The site on D-alanyl carrier protein from Bacillota posed a problem of charge. Its helices and loops are crowded with aspartate and glutamate, with only a few hydrophobic side chains among them, and carboxylates are costly to strip of water. The binder set against it was an antibody Fv.

Target sequence: MEEKILAILEELCGDEVVREDLDINLTEEDLLDSLDYAELLTEIESAFGIVISPSEVAREDMDTPNKIIAQVKKRLTQ

Starting Fv: VH: QVQLVQSGAEVKKPGASVKVSCKAFGYGSTLGLIHWVRQAPGQGLEWVGWIVSTTGNTNYAQKFQGRVTMTRDTSISTAYMELSRLRSDDTAVYYCARPLRGYGHLAIWGQGTMVTVSS VL: DIQMTQSPSSVSASVGDRVTIACRASESVSNFLNWYQQRPGKAPQLLIYAASNLHSGVPSRFSGSGSGTDFTLTINSLQPEDFATYYCQQHKSSPRTFGGGTKLEIK

A model of the two together, with the target as the first chain:
């Protein structure tokens, strides 16, 4: 669910701004580095039982809270 | 590497407005997420709000809601804070600051802009 | 709003001393807690982020600890340049709030 994703992002980014601006670019604003992104994918698997491979999704399709939510929702309906 | 340079000191009368600028400089510099923090003479730090430069979205402390407007011009890497209906207890140094990486940790600060509101 | 309470409000100490400054949040802020140093007439400077991580270039005599509501900044072997005012700041929620500050003065 969206709340679980936002909680993960807040913890990894260390800033509530990810809840306040769902279109904030996590890469351009330096909120989520390569290690954080790898951890994000692990946390998504733990929370939802889905695996998002870095090779399957371009980083720019996962670089805002809204985009991440959309990717997770897509996979939950399949 | 990023440096924030603010506009000069201002003296205002009660009821007026002030607009403070904050320009980002340095190799590869971007404006980023800009926080505004003020400090009255001899007092502590008080958060005013933030602006996300890429979206223009803002978040203001409730105390300033309705009197503060934060804007930016990304083409010149400059953020602005305008405070209206000034009163004497708005006398303070106003800082812009930004994080380098999340955690809301304000790693880069402008030099401050003294705003004096005198009757 | 989350209130941040610092203690003491001021402390006198000598070069070489160990100083501990406390910061308490009115509700849990997890590790979303920063420490800043401010010298007279200067902008604040970041010391510690995420409760315990030293910012780049900060001497190792500074350390931070704590989580939830209770946090501590420790300065080991105080140096002349450490005489300043110190602020904690939470960023778990808006508005971001600072402690009232601790002024560290030379004895």
């Amino acid at each position: 669910m969206e709340e679980k994703i936002l909680a993960i992002l807040e913890e990894l980014c260390g800033d509530e701004v990810v809840r306040e601006d769902l279109d904030i670019n996590l890469t351009e604003e330096d909120l989520l580095d390569s290690l954080d992104y790898a951890e994000l994918l692990t946390e998504i698997e733990s929370a939802f039982g889905i695996v998002i491979s870095p090779s399957e999704v371009a980083r720019e399709d996962m670089d805002t809270p809204n985009k991440i939510i959309a990717q997770v929702k897509k996979r939950l309906t399949q | 590497q990023v440096q924030l340079v603010q506009s000069g000191a201002e003296v205002k009368k009660p009821g007026a407005s002030v607009k403070v600028s904050c320009k980002a400089f340095g190799y590869g510099s971007t404006l980023g997420l800009i926080h505004w923090v003020r400090q009255a003479p001899g007092q502590g730090l008080e958060w005013v709000g933030w602006i996300v430069s890429t979206t223009g979205n803002t978040n203001y402390a409730q105390k300033f809601q309705g009197r503060v407007t934060m804007t930016r011009d990304t083409s010149i890497s400059t953020a602005y804070m305008e405070l209206s209906r000034l009163r004497s207890d708005d006398t303070a140094v106003y800082y812009c600051a930004r994080p380098l990486r999340g955690y809301g940790h304000l790693a880069i600060w402008g030099q401050g802009t003294m705003v004096t509101v005198s009757s | 709003d989350i209130q941040m309470t610092q203690s003491p409000s001021s402390v006198s100490a000598s070069v070489g001393d160990r100083v501990t400054i406390a910061c308490r949040a009115s509700e849990s802020v997890s590790n979303f807690l920063n420490w800043y140093q401010q010298r007279p007439g200067k902008a604040p400077q970041l010391l510690i982020y995420a409760a315990s991580n030293l910012h780049s270039g900060v001497p190792s005599r500074f350390s931070g600890s704590g989580s939830g509501t209770d946090f501590t900044l420790t300065i080991n072997s105080l140096q002349p340049e450490d005489f300043a005012t110190y602020y904690c700041q939470q960023h778990k929620s808006s508005p971001r709030t600072f402690g009232g500050g601790t002024k560290l003065e030379i004895k």

All structures and all effects of sequence changes came from computational prediction, and none was measured. Binder residues are marked HC (heavy chain) or LC (light chain) and numbered sequentially along each chain; unmarked residues are the target's. Each step altered the incumbent, the best design up to that point.

The HC Val52→Thr variant was predicted to keep its affinity. Valine, in CDR-H2, had rested against Asp21 and Ile24, and the similarly shaped threonine did the same while adding a hydrogen bond to Asp21. Its neighbours gained bonds to Asn25 and Glu29, but CDR-H3 lost contacts with Gly14 and Asp36, perhaps cancelling the benefit. The starting design remained the incumbent.

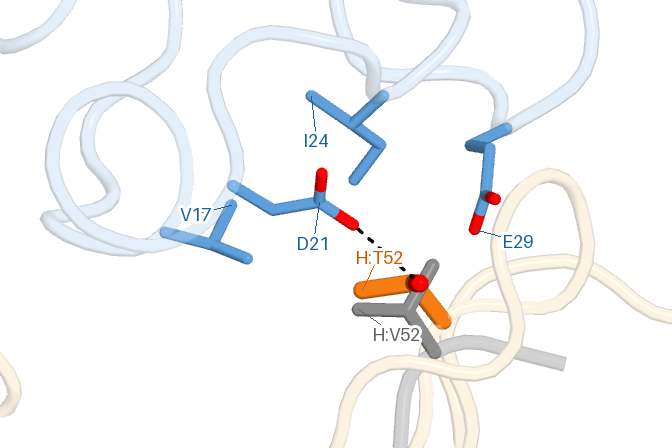
HC Val52→Thr, with the old side chain gray, the new one orange, and target residues Val17, Asp21, Ile24 and Glu29 blue. Dashes in these pictures mark polar contacts in a single prediction; a bond that most other predictions lack is treated as absent in the text.

Relative to the incumbent, HC Pro99→Asn made the Fv a better predicted binder. This CDR-H3 proline had made no steady contact, whereas asparagine hydrogen-bonded to the backbone of Glu29 and Asp30. CDR-H2 also gained contacts with Glu29 and Asn25, although HC Tyr103 lost a backbone bond to Gly14. An amide can donate hydrogen bonds that proline cannot, which probably helped. The substitution was carried forward.

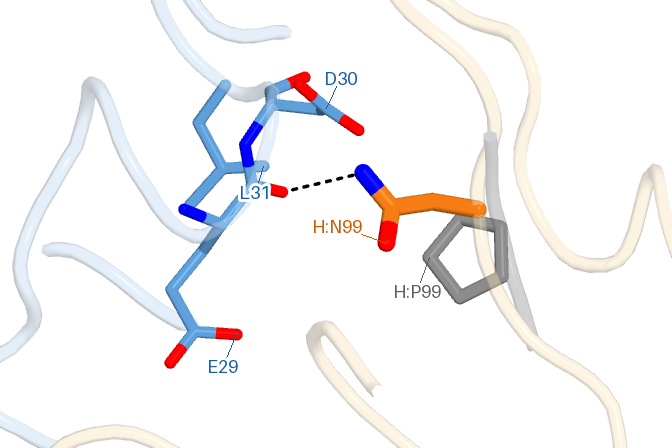
HC Pro99→Asn beside target Glu29, Asp30 and Leu31.

Computed affinity following LC Phe32→Glu turned out lower. The CDR-L1 ring had lain against Glu10 and Gly14. Glutamate gave up that packing and put a negative charge near Glu10, where repulsion was likely. Phenylalanine stayed.

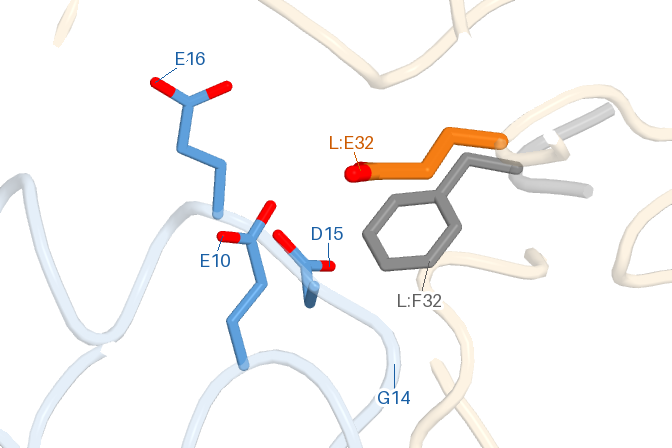
LC Phe32→Glu with target Glu10, Gly14, Asp15 and Glu16.

The LC Lys92→His variant was compared with the incumbent, and its modelled binding was judged worse. Lysine had formed a salt bridge from CDR-L3 to Glu10, while histidine only grazed Glu10 and Glu16. Shorter and mostly uncharged at neutral pH, it apparently could not replace the ion pair, and it was dropped.

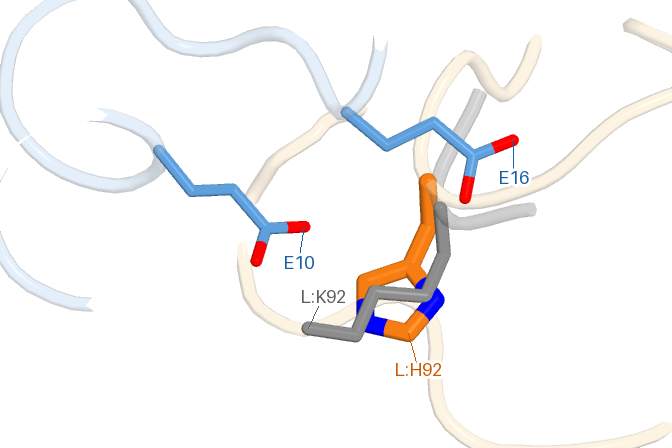
LC Lys92→His near target Glu10 and Glu16.

The HC Arg101→His variant kept its predicted affinity. In the incumbent's model, this CDR-H3 arginine leaned on Asp33 without a salt bridge. Histidine packed against Asp30 and Asp33 and bonded to the Asp33 backbone, while HC Thr30 picked up a bond to the Glu28 backbone. These contacts seemed a fair exchange for the charge, but with no clear gain, arginine was retained.

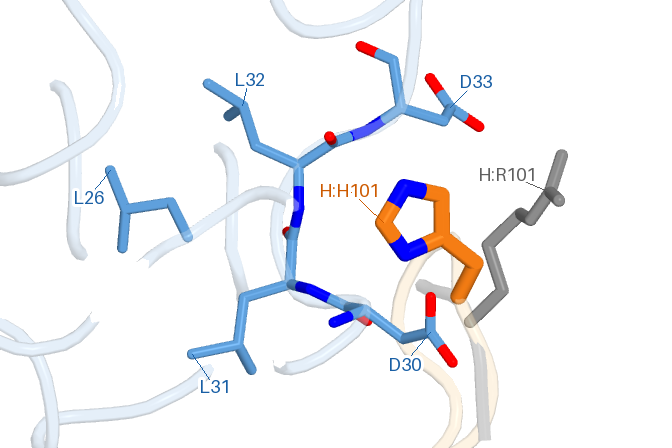
HC Arg101→His among target Leu26, Asp30, Leu31, Leu32 and Asp33.

Against the incumbent, HC Arg98→Ser gave a poorer predicted binder. Arginine had reached from the base of CDR-H3 to form a salt bridge with Asp30, and serine found no lasting contact. CDR-H2 also lost contacts with Glu29 and Asn25, suggesting that the bridge helped seat this whole stretch of the target. The substitution was discarded.

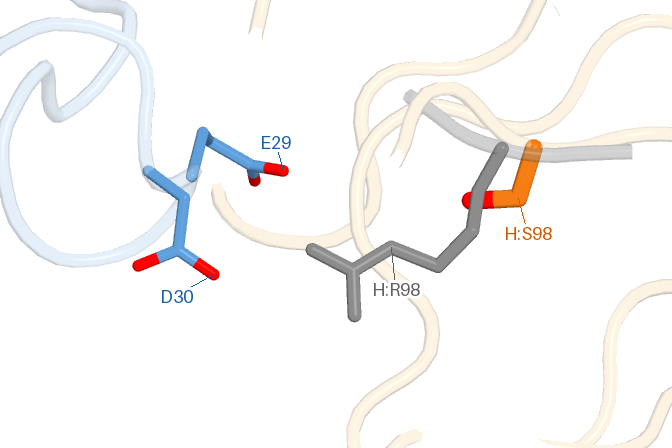
HC Arg98→Ser with target Glu29 and Asp30.

After LC Phe32→Arg, the modelled affinity came out higher. Arginine preserved the ring's packing against Glu10, though not Gly14, and added salt bridges to Glu10 and Glu11. Gly14 lost a hydrogen bond with LC His91 and regained one with HC Tyr103. A long side chain with a positive tip plausibly suited these adjacent helical glutamates by supplying both contact surface and countercharge. This design became the incumbent.

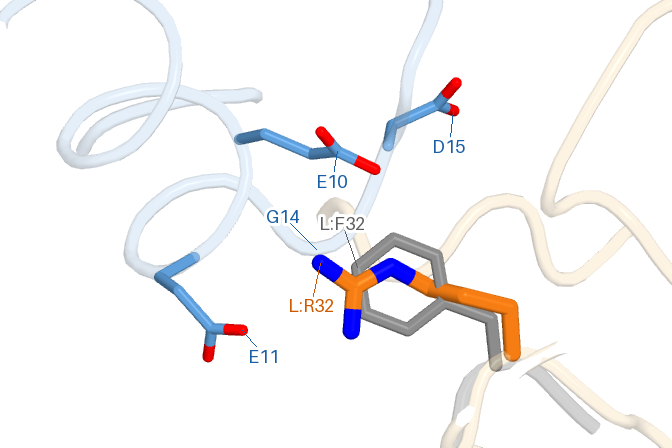
LC Phe32→Arg beside target Glu10, Glu11, Gly14 and Asp15.

The next step, HC Arg101→Tyr, was judged worse in computed binding. In the new incumbent, the arginine formed salt bridges with Asp33 and Asp36, whereas tyrosine merely brushed Asp30. Histidine had been tolerated in an earlier background, so the likely fault was losing those bridges with no compensating contacts. Arginine stayed.

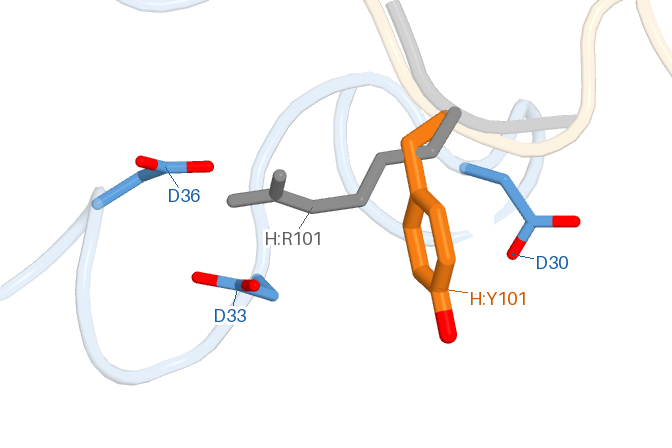
HC Arg101→Tyr with target Asp30, Asp33 and Asp36.

The LC Arg32→Asn variant was predicted to lose affinity. The salt bridges to Glu10 and Glu11 gave way to a marginal contact with Glu10, and LC Lys92 lost its own bridge to that residue. Polarity without length or positive charge appeared insufficient here, and the incumbent stood.

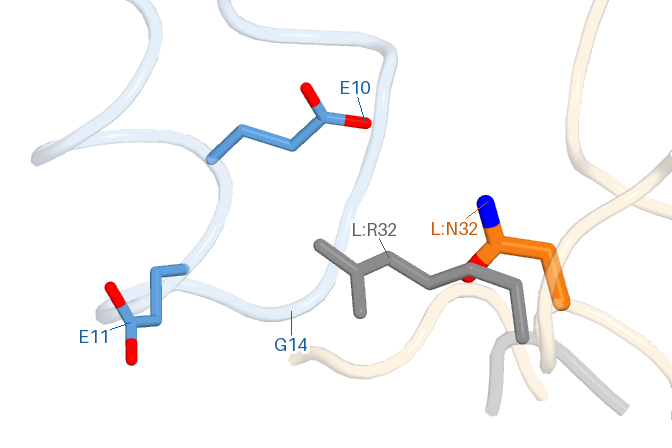
LC Arg32→Asn near target Glu10, Glu11 and Gly14.

Relative to the incumbent, HC Ser53→Gly produced a poorer binder in the prediction. This CDR-H2 serine had held Glu29 through both its backbone and its hydroxyl, but glycine hardly met it. Hydrogen bonds to Asn25 and Gly14 also lapsed, despite new contacts at Asp33 and Glu10. Removing the hydroxyl and loosening the loop may both have mattered. Serine was kept.

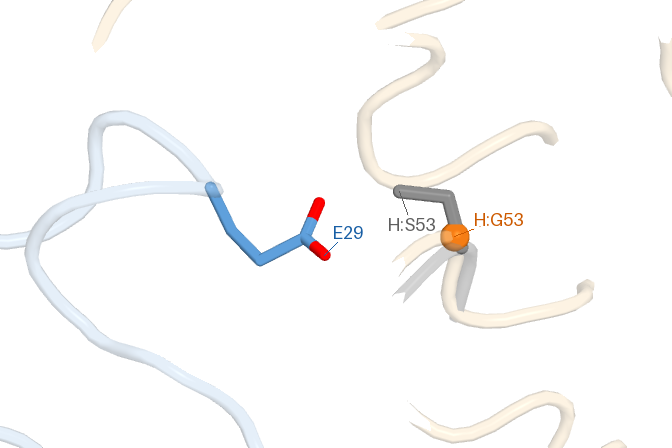
HC Ser53→Gly beside target Glu29.

Predicted affinity following HC Thr55→Val was far lower. The CDR-H2 threonine had hydrogen-bonded to Asp21 and packed against Asp21 and Asp23. Valine made only glancing contact with Asp21, HC Val52 lost its packing there, and HC Thr54 lost its bond to Asn25. Because valine essentially swaps the hydroxyl for a methyl, the result pointed to that hydroxyl as an anchor. The substitution was rejected.

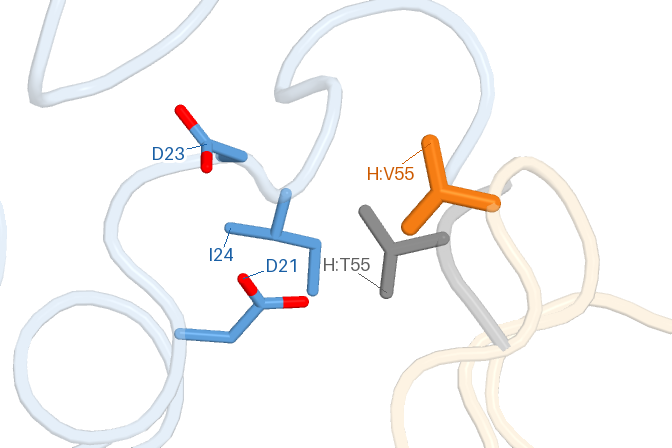
HC Thr55→Val with target Asp21, Asp23 and Ile24.

When HC Gly102→Leu was set against the incumbent, its modelled binding was worse. Glycine had made a backbone-to-backbone hydrogen bond with Asp30, and leucine held no steady contact. Bonds from HC Ser53, HC Thr54 and HC Gly104 to the target disappeared too. CDR-H3 may have needed glycine's small size or backbone freedom to approach closely, and glycine remained.

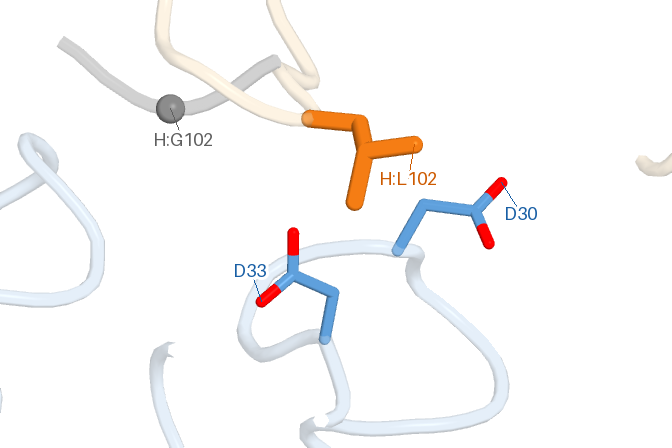
HC Gly102→Leu near target Asp30 and Asp33, with the old binder laid onto the new pose.

The LC His91→Arg variant lost computed affinity. At this CDR-L3 position, both side chains only skimmed Gly14, Asp15 and Glu16, so the local contacts did not explain the result. The added charge found no salt bridge, while CDR-H3 lost interactions with Gly14, Asp15 and Asp36, possibly through an indirect disturbance. Histidine was retained.

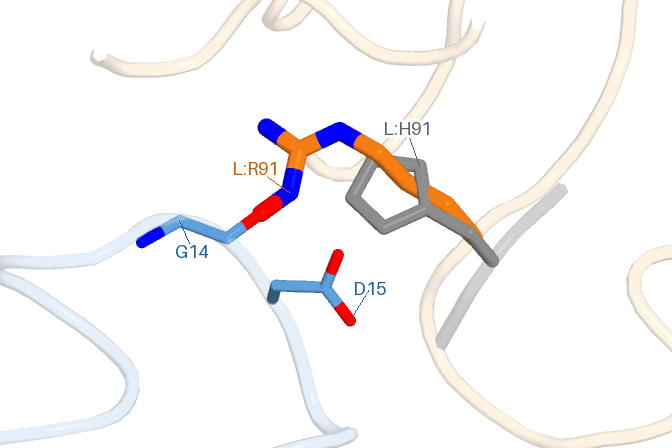
LC His91→Arg beside target Gly14 and Asp15.

Compared with the incumbent, HC Asn99→Asp made a far poorer predicted binder. Asparagine was only lightly in touch with Glu29, Asp30 and Leu31 in this incumbent's model. Aspartate, almost identical in shape, brought a negative charge close to Asp15, and HC Thr54 lost its bond to Asn25. Repulsion was the likeliest cause, and asparagine stayed.

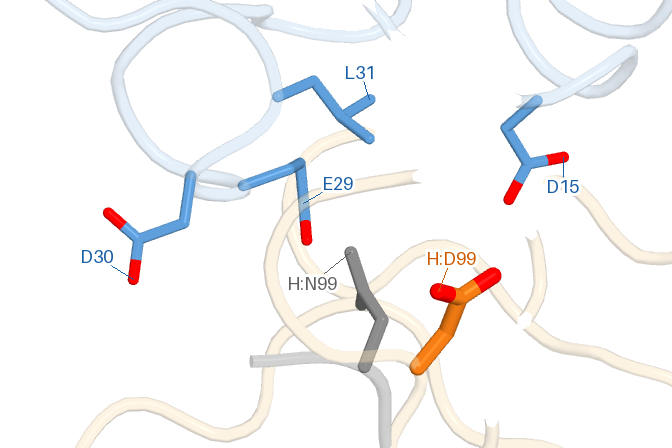
HC Asn99→Asp among target Asp15, Glu29, Asp30 and Leu31.

Expected affinity following LC Arg96→Lys turned out higher. The CDR-L3 arginine had formed salt bridges with Asp15 and Glu20. Lysine paired with Glu16 and Glu20, and HC Asn99 recovered its bond to the Glu29 backbone. With the charge unchanged, the gain probably reflected a better fit of the smaller cationic group. The substitution was adopted.

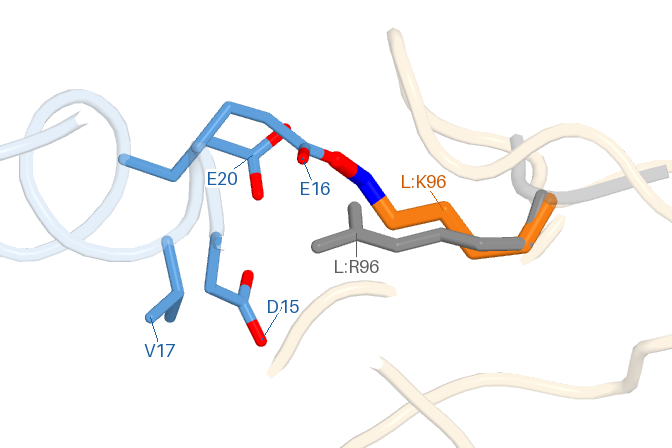
LC Arg96→Lys with target Asp15, Glu16, Val17 and Glu20.

The best design overall combined HC Pro99→Asn, LC Phe32→Arg and LC Arg96→Lys. It was predicted to bind far better than the starting Fv, and its interface was modelled with confidence.

Final Fv: VH: QVQLVQSGAEVKKPGASVKVSCKAFGYGSTLGLIHWVRQAPGQGLEWVGWIVSTTGNTNYAQKFQGRVTMTRDTSISTAYMELSRLRSDDTAVYYCARNLRGYGHLAIWGQGTMVTVSS VL: DIQMTQSPSSVSASVGDRVTIACRASESVSNRLNWYQQRPGKAPQLLIYAASNLHSGVPSRFSGSGSGTDFTLTINSLQPEDFATYYCQQHKSSPKTFGGGTKLEIK

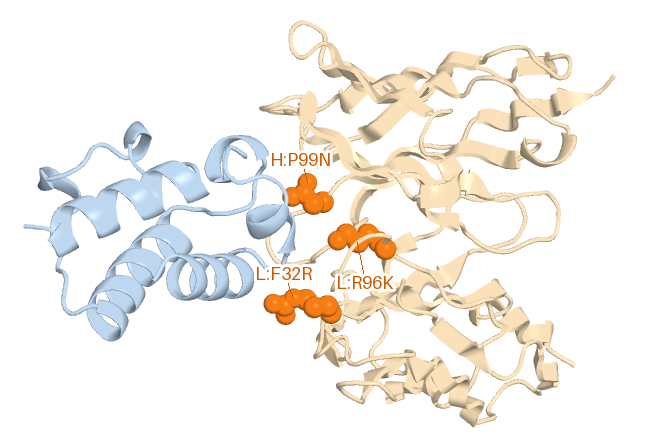
The final complex, with the target pale blue, the binder pale orange, and side chains that differ from the start as orange spheres.

The predictions favored positive side chains placed where they could reach particular carboxylates: LC Arg32 at Glu10 and Glu11, LC Lys92 at Glu10, LC Lys96 at Glu16 and Glu20, and HC Arg98 at Asp30. Along the stretch from Asp21 to Glu29, they favored small, neutral hydrogen-bond donors, namely HC Thr55 at Asp21 and HC Ser53 and HC Asn99 at Glu29. The untested HC Thr54 and HC Asn57 extended that network, while HC Leu33, HC Trp50 and HC Val52 covered the hydrophobic surface of Val17 and Ile24. Threonine was tolerated at HC 52, and histidine at HC 101.

The predictions weighed most heavily against an acid at HC 99 and against losing the hydroxyl at HC 55. They also disfavored an acid at LC 32, shorter neutral replacements for the cations at LC 32, LC 92 and HC 98, glycine at HC 53, tyrosine at HC 101 and leucine in place of HC Gly102. Extra positive charge without a partner, as at LC 91, was also best avoided, even on so acidic a surface.